Mutating a minibinder against an Acinetobacter DUF306 protein

The target was a DUF306 domain-containing protein from Acinetobacter.

Target sequence: MKIKYLVLALLPLSLMACHKMQNETDNVVSQVNTSAEENLSEYNWTYQGAKASKPLVLSFAADQKLSIETGCNSQGGTWKVEGNTIVTSPLVSTLMACVDNDLKKQEDLSIEVFSEKKVPFEISTVNDQAILTVTDSKGQKHVFAGTKLSANS

Starting minibinder sequence: GYDVTATLDEEYYDDDGNYVTIYDIEVETEDGDTFTVTRTRRQPPNNIRPFAFRVGNEDWVVQ

Folding the sequences together gives this model.
């Protein structure tokens, strides 16, 4: 038994509903994507995990430049936001000898989390502190505290 | 692996006498995606070495 569904009955209602939902969805999607990228770009993000003699700091520049200071070598690549993930290029880093074990661990961590990855992330506020939480490819979470970037401050 | 091209953009001595090299490093992944990053190396004048960098887990030295 063949049952044919009439396509004509759905087209007019779908177009009218899609226009209103598209406008609201487009505004929400545009707002969310713009807000997430603006928030990432507004801060330097300092790692809150294991302490070392120098901090691990992320910078997501507005021109899609990703910069990471590990305290030993500096790392660079590109970033963009797709949904609730940060999509990153391979990292290109300087090659200084890194003899401090804790700084080497920071360098290894940044490569594991951010080199050529799709990184789930969330930005929140805790006691007026911006907090970036990322999930690495093993499902582990890493927390960074935001220091707001401003001209000369 | 990656296909890597390094292009010297600038080299100079800064006001403190450090040797500065700025390279544009273009990387092509196996999937055909390409990107370019700029890396700056600032070396004290008594310890100048060839510019070397890492892409992912691969090391490169500029000849």
């Amino acid at each position: 038994m063949k049952i044919k569904y009439l396509v004509l009955a759905l087209l007019p209602l779908s177009l009218m509903a899609c226009h209103k939902m598209q406008n609201e969805t487009d505004n929400v999607v545009s707002q969310v994507n713009t807000s997430a990228e603006e928030n990432l770009s507004e801060y330097n993000w300092t790692y809150q995990g294991a302490k070392a003699s120098k901090p691990l700091v992320l910078s997501f520049a507005a021109d899609q430049k990703l910069s990471i200071e590990t305290g030993c070598n500096s790392q660079g690549g590109t970033w963009k936001v797709e949904g609730n993930t940060i999509v990153t290029s391979p990292l290109v880093s300087t090659l200084m000898a890194c003899v401090d074990n804790d700084l080497k661990k920071q360098e290894d961590l940044s490569i594991e989390v951010f080199s050529e990855k799709k990184v789930p992330f969330e930005i929140s506020t805790v006691n007026d502190q911006a907090i970036l939480t990322v999930t690495d490819s093993k499902g582990q979470k890493h927390v960074f505290a935001g220091t707001k970037l401003s001209a000369n401050s | 692996g990656y296909d890597v091209t390094a292009t010297l953009d600038e080299e100079y001595y800064d006001d403190d006498g450090n040797y500065v090299t700025i390279y544009d490093i273009e990387v092509e992944t196996e999937d055909g995606d390409t990107f370019t990053v700029t890396r700056t190396r600032r070396q004290p004048p008594n310890n100048i070495r060839p510019f070397a960098f890492r892409v992912g887990n691969e090391d490169w030295v500029v000849q």

All structures and changes in binding described here were predicted by computation, and none was measured.

The first mutant changed Phe53 to His and Arg54 to Leu, both in strand 4 of the binder. It was predicted to be strongly deleterious, so the starting design remained the running best. Phe53 had rested on target Val92, while Arg54 had touched target Leu95 and formed a backbone hydrogen bond with target Ser93. The mutant could not be placed reliably on the target, which left its contacts unknown.

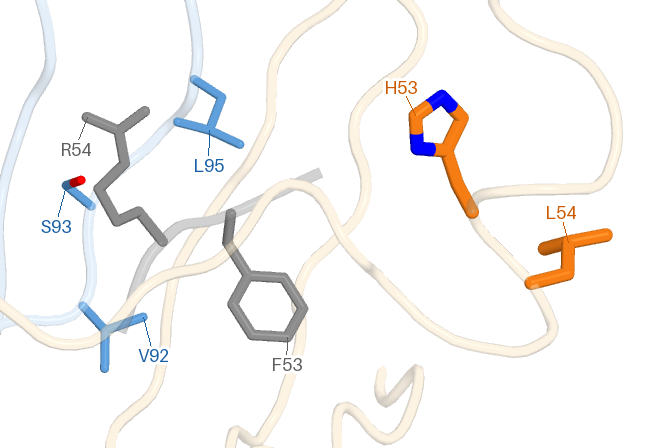
Phe53 to His and Arg54 to Leu, overlaid on the earlier pose, with old side chains in gray, new ones in orange and target Val92, Ser93 and Leu95 in blue. Each close-up shows one of several predicted models, with close polar atoms joined by dashes; the text follows the consensus of the predictions, so the two can differ.

The second mutant combined Val27 to Met in strand 2 with Arg39 to Pro in strand 3. The calculation disfavored it, and it was dropped. Val27 had only grazed target Val92, whereas Arg39 had lain against target Gln75 and Val92. No dependable complex emerged. Proline lacks the amide hydrogen used in strand pairing, so it may have disturbed strand 3, although the methionine could also have contributed.

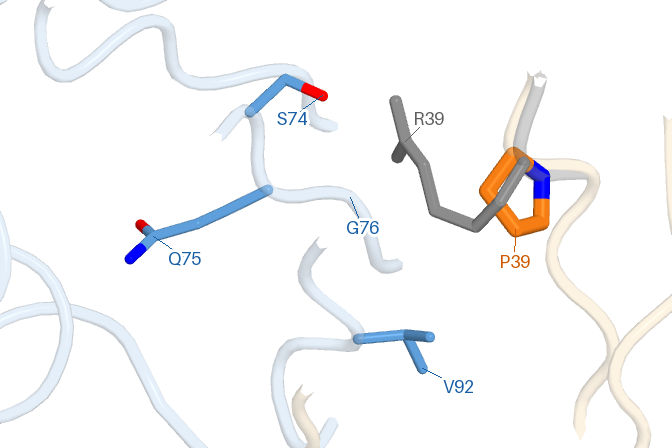
Arg39 to Pro, overlaid on the earlier pose, near target Ser74, Gln75, Gly76 and Val92.

The third mutant carried Val37 to Ile in strand 3 and Phe53 to Glu. It was predicted to impair binding and was set aside. Val37 had covered target Gly76, Gly77 and Val92, and Phe53 had met that same valine. The mutant's binding mode was uncertain, but a carboxylate would plausibly be a poor neighbor for a nonpolar target residue.

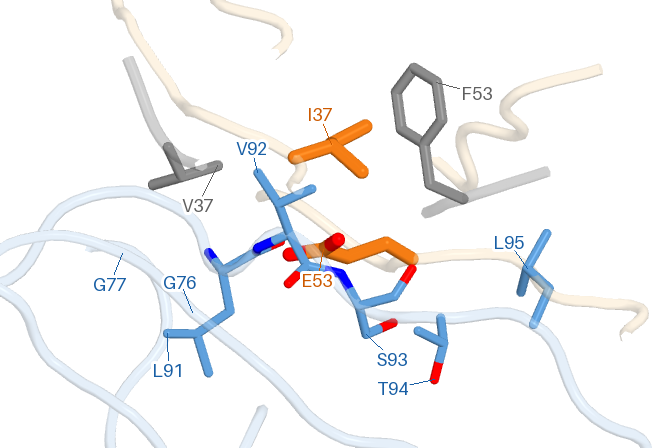
Val37 to Ile and Phe53 to Glu, overlaid on the earlier pose, with target Gly76, Gly77 and Leu91 through Leu95.

The fourth mutant changed Arg42 to Glu and Gln43 to Asp, further along strand 3. It was predicted to be beneficial and became the running best. Neither position held a persistent target contact before or after, so direct contacts did not explain the gain. The binder did shift on the target, perhaps in response to its more negative surface.

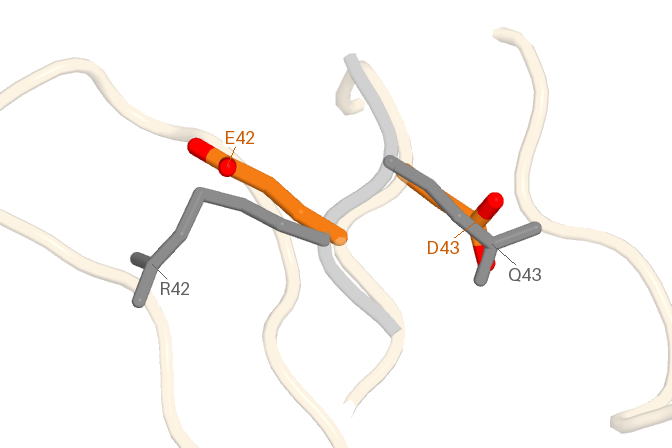
Arg42 to Glu and Gln43 to Asp, with the old binder overlaid on the new pose and no target residue near enough to draw.

The fifth mutant altered two loop residues, Gly56 to Trp and Gln63 to Asn. The modelled interaction got much weaker, and neither mutation was kept. The backbone of Gly56 had hydrogen-bonded to that of target Leu91, and Gln63 had touched target Tyr5. No trustworthy placement was found for the mutant. Glycine permits close approaches and unusual backbone angles, so a bulky indole may have prevented the pairing with the target.

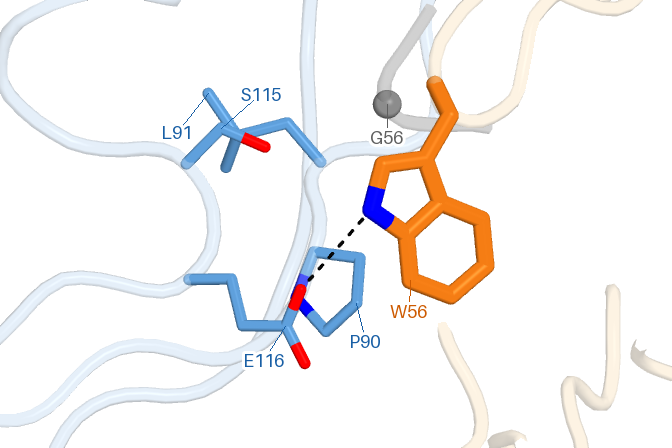
Gly56 to Trp beside target Pro90, Leu91, Ser115 and Glu116.

The sixth mutant paired Ile25 to Val in strand 2 with Arg41 to Gln in strand 3. It was predicted to improve binding, and both mutations were carried forward. The smaller valine still reached target Val92, position 41 had no lasting target contact in either form, and binder Val37 lost touch with target Gly77. These contacts offered no clear reason for the improvement.

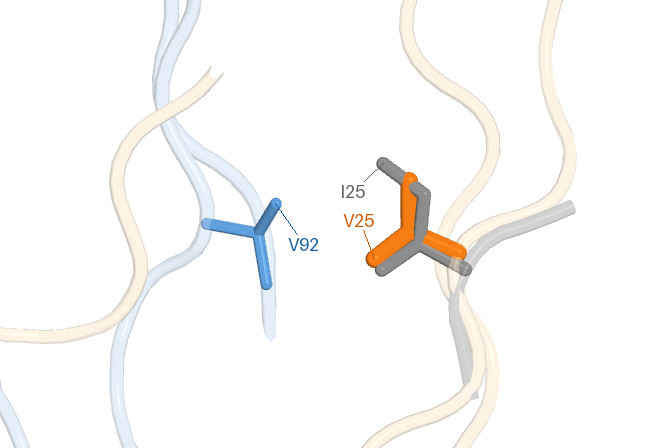
Ile25 to Val next to target Val92.

The seventh mutant introduced Glu42 to Asp and, in strand 4, Ala52 to Asn. The pair was predicted to be neutral, leaving the running best unchanged. Position 42 kept its negative charge and still had no stable partner on the target, while Asn52 lay against target Leu95 as alanine had. The similar contacts were consistent with the similar outcome.

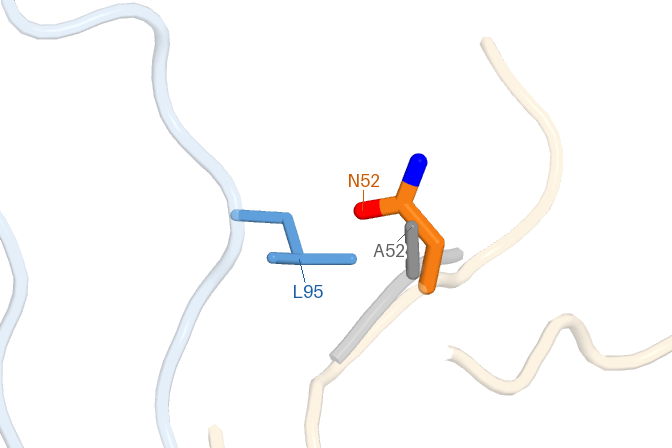
Ala52 to Asn next to target Leu95.

The eighth mutant changed Val37 to Phe and Gln41 to Lys. It was strongly disfavored by the calculation and discarded. Phe37 retained target Gly76 and Val92 and added Gly77, and binder Val27 reached target Pro90. However, binder Phe35 lost target Thr78 and Val92, and binder Val55 also lost Val92, suggesting that the large ring displaced its neighbors. Lys41 restored a positive charge without engaging the target, and its share of the effect was unknown.

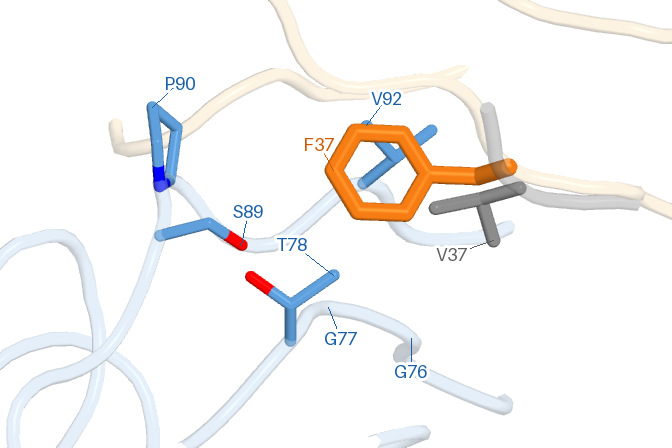
Val37 to Phe among target Gly76, Gly77, Thr78, Ser89, Pro90 and Val92.

The ninth mutant combined Val27 to Asn with Phe53 to Arg. It was predicted to impair binding severely and was not retained. Both original side chains had met target Val92, Val27 only marginally. The mutant gave no reliable complex to inspect, but polar and charged groups may have spoiled the nonpolar surroundings of that valine.

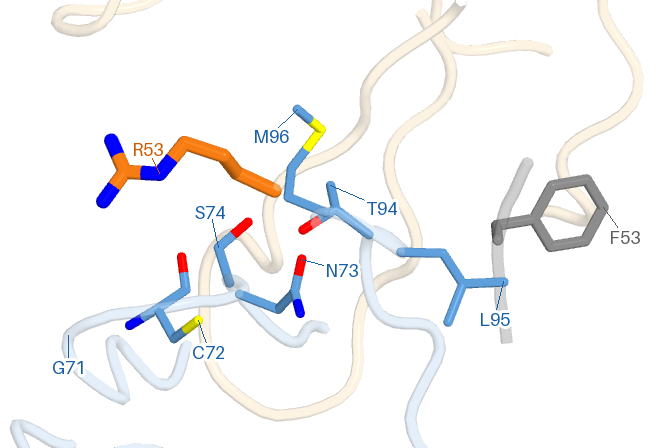
Phe53 to Arg, overlaid on the earlier pose, with target Gly71 through Ser74 and Thr94 through Met96.

The tenth mutant carried Arg39 to Leu and, in strand 5, Asp59 to Glu. The modelled interaction got stronger, making this the new running best. In the preceding best design, Arg39 had touched target Val92 and hydrogen-bonded to target Ser74 and the Val92 backbone. Leucine gave up those bonds and lay along target Val92, Ser93 and Thr94, while Glu59 kept the contact with target Leu95. Elsewhere, binder Gln41 gained target Met96, and binder Thr29 and Phe53 drew back from target Pro90 and Val92, respectively. Nonpolar packing along the target strand may have helped, as may the longer reach of glutamate.

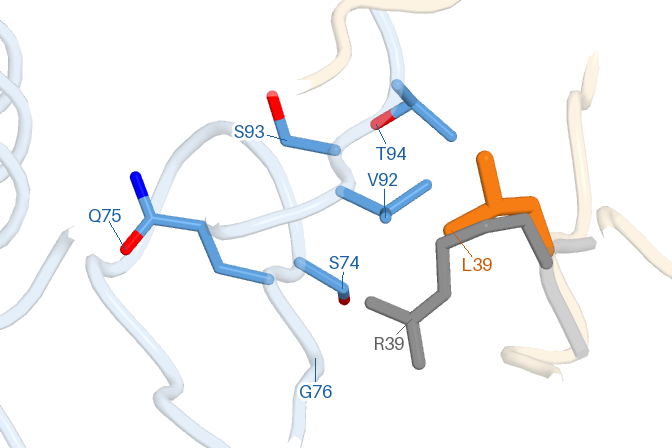
Arg39 to Leu with target Ser74 through Gly76 and Val92 through Thr94.

The eleventh mutant changed Asp43 to Ala and returned Glu59 to Asp. It was predicted to be deleterious, so Asp43 and Glu59 stayed. Position 43 still skimmed target Met96, and position 59 still met target Leu95. Binder Val37, Leu39 and Phe51 gained contacts, but binder Tyr2 lost its hydrogen bond to target Glu116, and binder Val25 and Phe35 lost target Val92 and Gly77, respectively. Either the missing charge or the shorter side chain could have prompted this rearrangement.

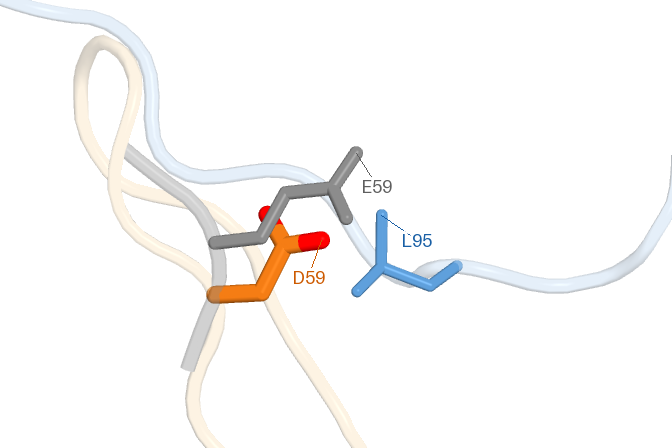
Glu59 to Asp next to target Leu95.

The twelfth mutant altered strand 3 with Phe35 to Ser and Val37 to Phe. The calculation heavily disfavored it, and it was dropped. Phe35 had spanned target Gly77, Thr78, Ser89, Pro90 and Val92, whereas serine only brushed Thr78 and Ser89. Phe37 again added target Gly77, but the binder shifted and its Gln41 lost target Met96. A ring at position 37 apparently could not stand in for the one removed from position 35.

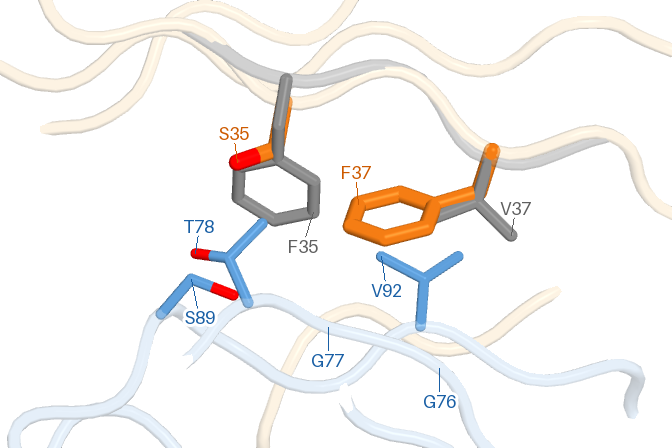
Phe35 to Ser and Val37 to Phe, with the old binder overlaid on the new pose, near target Gly76 through Thr78, Ser89 and Val92.

The thirteenth mutant paired Phe35 to Tyr with Leu39 to Asn. Predicted binding was about the same, and the running best stood. Tyrosine preserved most of the ring's contacts, losing target Val92 but adding a hydrogen bond to the backbone of target Pro90. Asn39 kept only target Thr94, and binder Gln41 lost target Met96. The new bond may have offset the reduced packing, or both mutations may simply have been tolerated.

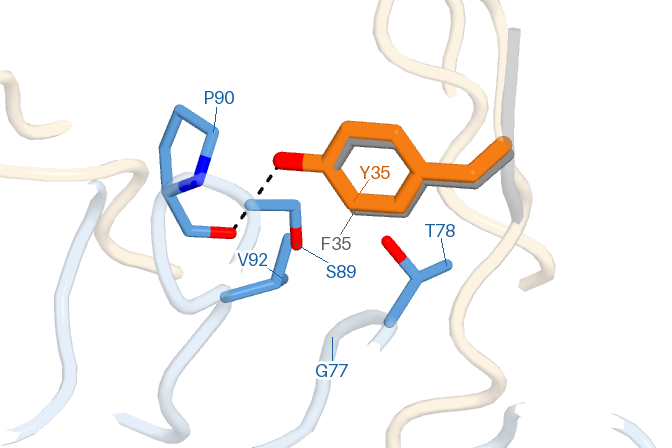
Phe35 to Tyr among target Gly77, Thr78, Ser89, Pro90 and Val92.

The fourteenth mutant changed Glu42 to Arg and Arg54 to Tyr. The modelled interaction got weaker, and the pair was not kept. Arg54 had contacted target Leu95 and Ile111 and supplemented its backbone pairing to target Ser93 with a further hydrogen bond. Tyrosine kept the packing and pairing and lay against Ser93, but traded the extra bond for one to target Gln75. Position 42 stayed at the fringe of target Met96, which binder Gln41 lost. The cost could have come from these changes or from the charge reversal.

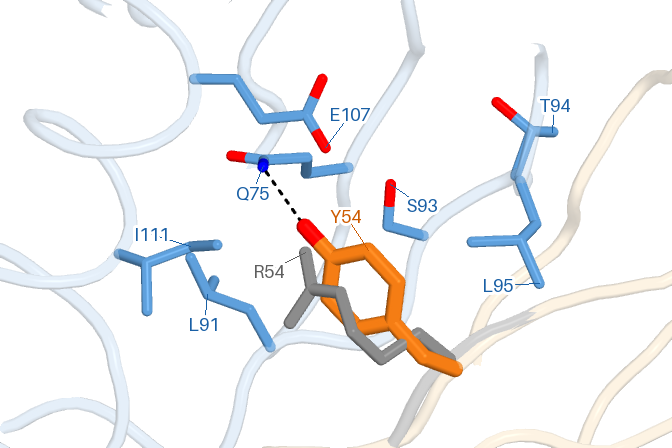
Arg54 to Tyr, with the old binder overlaid on the new pose, near target Gln75, Ser93, Leu95 and Ile111.

The fifteenth mutant carried Glu42 to Phe and Arg54 to Trp. It was predicted to impair binding and was set aside. Phe42, like glutamate, hardly reached target Met96. Trp54 touched target Ser93, Leu95 and Ile111 and kept the backbone pairing, but lacked arginine's additional bond to Ser93. The binder moved, bringing its Phe53 against target Leu6, while its Glu58 formed a salt bridge and its Glu59 a backbone hydrogen bond with target Lys4. These new contacts evidently did not compensate.

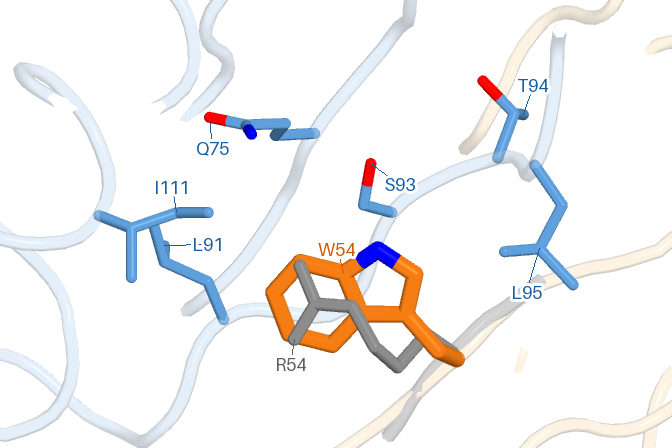
Arg54 to Trp, with the old binder overlaid on the new pose, near target Gln75, Ser93, Leu95 and Ile111.

The sixteenth mutant combined Tyr2 to Lys, in the N-terminal loop, with Phe53 to Val. It was predicted to be highly deleterious and was discarded. Tyr2 had rested on target Pro90 and hydrogen-bonded to target Glu116, and lysine maintained neither contact. Val53 sat more firmly on target Val92 and Ser93 than phenylalanine had. Binder Val37 and Leu39 gained contacts, while binder Val25 and Phe35 lost some. Losing the tyrosine was a plausible cause, although Phe53 might also have supported the binder's own fold.

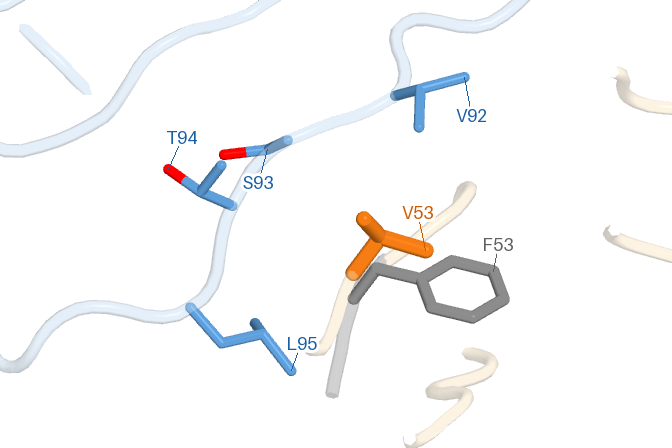
Phe53 to Val beside target Val92 through Leu95.

The seventeenth mutant changed Leu39 to Met and Arg54 to Ile. It was disfavored by the calculation, and the running best was retained. Methionine reproduced leucine's contacts with target Val92, Ser93 and Thr94. Ile54 preserved the backbone pairing and the contact with target Leu95, but lost target Ile111 and the additional bond to Ser93. This suggested that arginine's length and hydrogen-bonding ability were useful here.

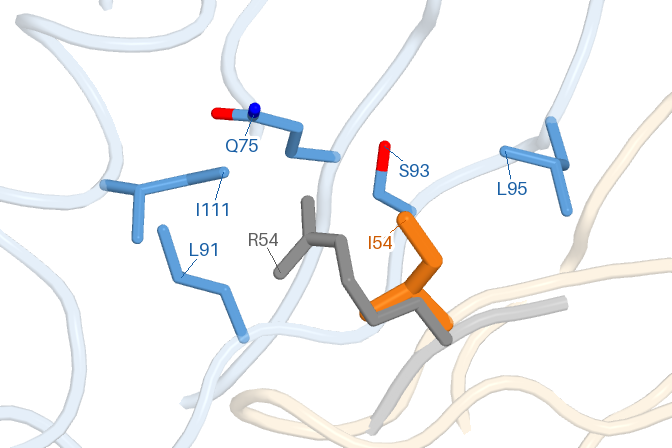
Arg54 to Ile with target Gln75, Leu91, Ser93, Leu95 and Ile111.

The best design overall was therefore the tenth mutant, which had accumulated Ile25 to Val, Arg39 to Leu, Arg41 to Gln, Arg42 to Glu, Gln43 to Asp and Asp59 to Glu. It was predicted to bind far better than the starting design, and its interface was modelled with confidence.

Final minibinder sequence: GYDVTATLDEEYYDDDGNYVTIYDVEVETEDGDTFTVTLTQEDPPNNIRPFAFRVGNEEWVVQ

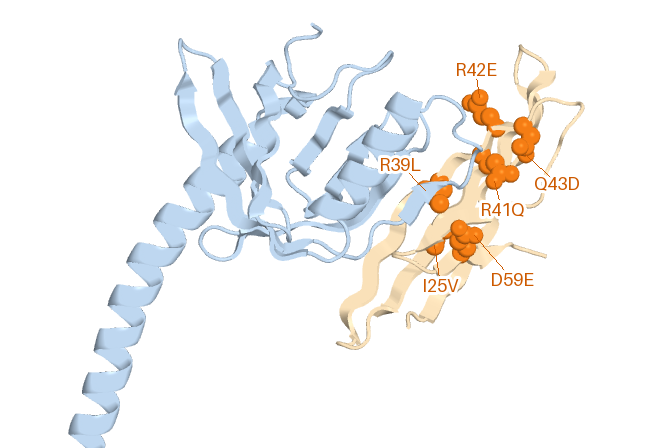
The whole final complex, with the target in pale blue, the binder in pale orange and side chains that differ from the start as orange spheres.

Taken together, the predictions favored a binder that paired its backbone with target Leu91 and Ser93, through Gly56 and Arg54, and surrounded target Val92 with the nonpolar side chains of Val25, Phe35, Val37, Leu39 and Val55. They favored an aromatic ring at binder position 35, a compact valine at 37 opposite the target glycines, and a long hydrogen-bond donor at 54. Leucine suited position 39, although asparagine was tolerated alongside Tyr35. Around this center, binder Tyr2 held target Pro90 and Glu116, binder Ala52 and Glu59 met target Leu95, and binder Gln41 reached target Met96. Every accepted mutant also removed an arginine from strand 3, hinting at a preference for less positive charge there.

Because the mutations came in pairs, these preferences for single positions remained inferences. The predictions argued against mutants that put proline at 39, phenylalanine at 37 or tryptophan at 56, that removed the ring at 2 or 35, or that replaced Phe53 or Arg54.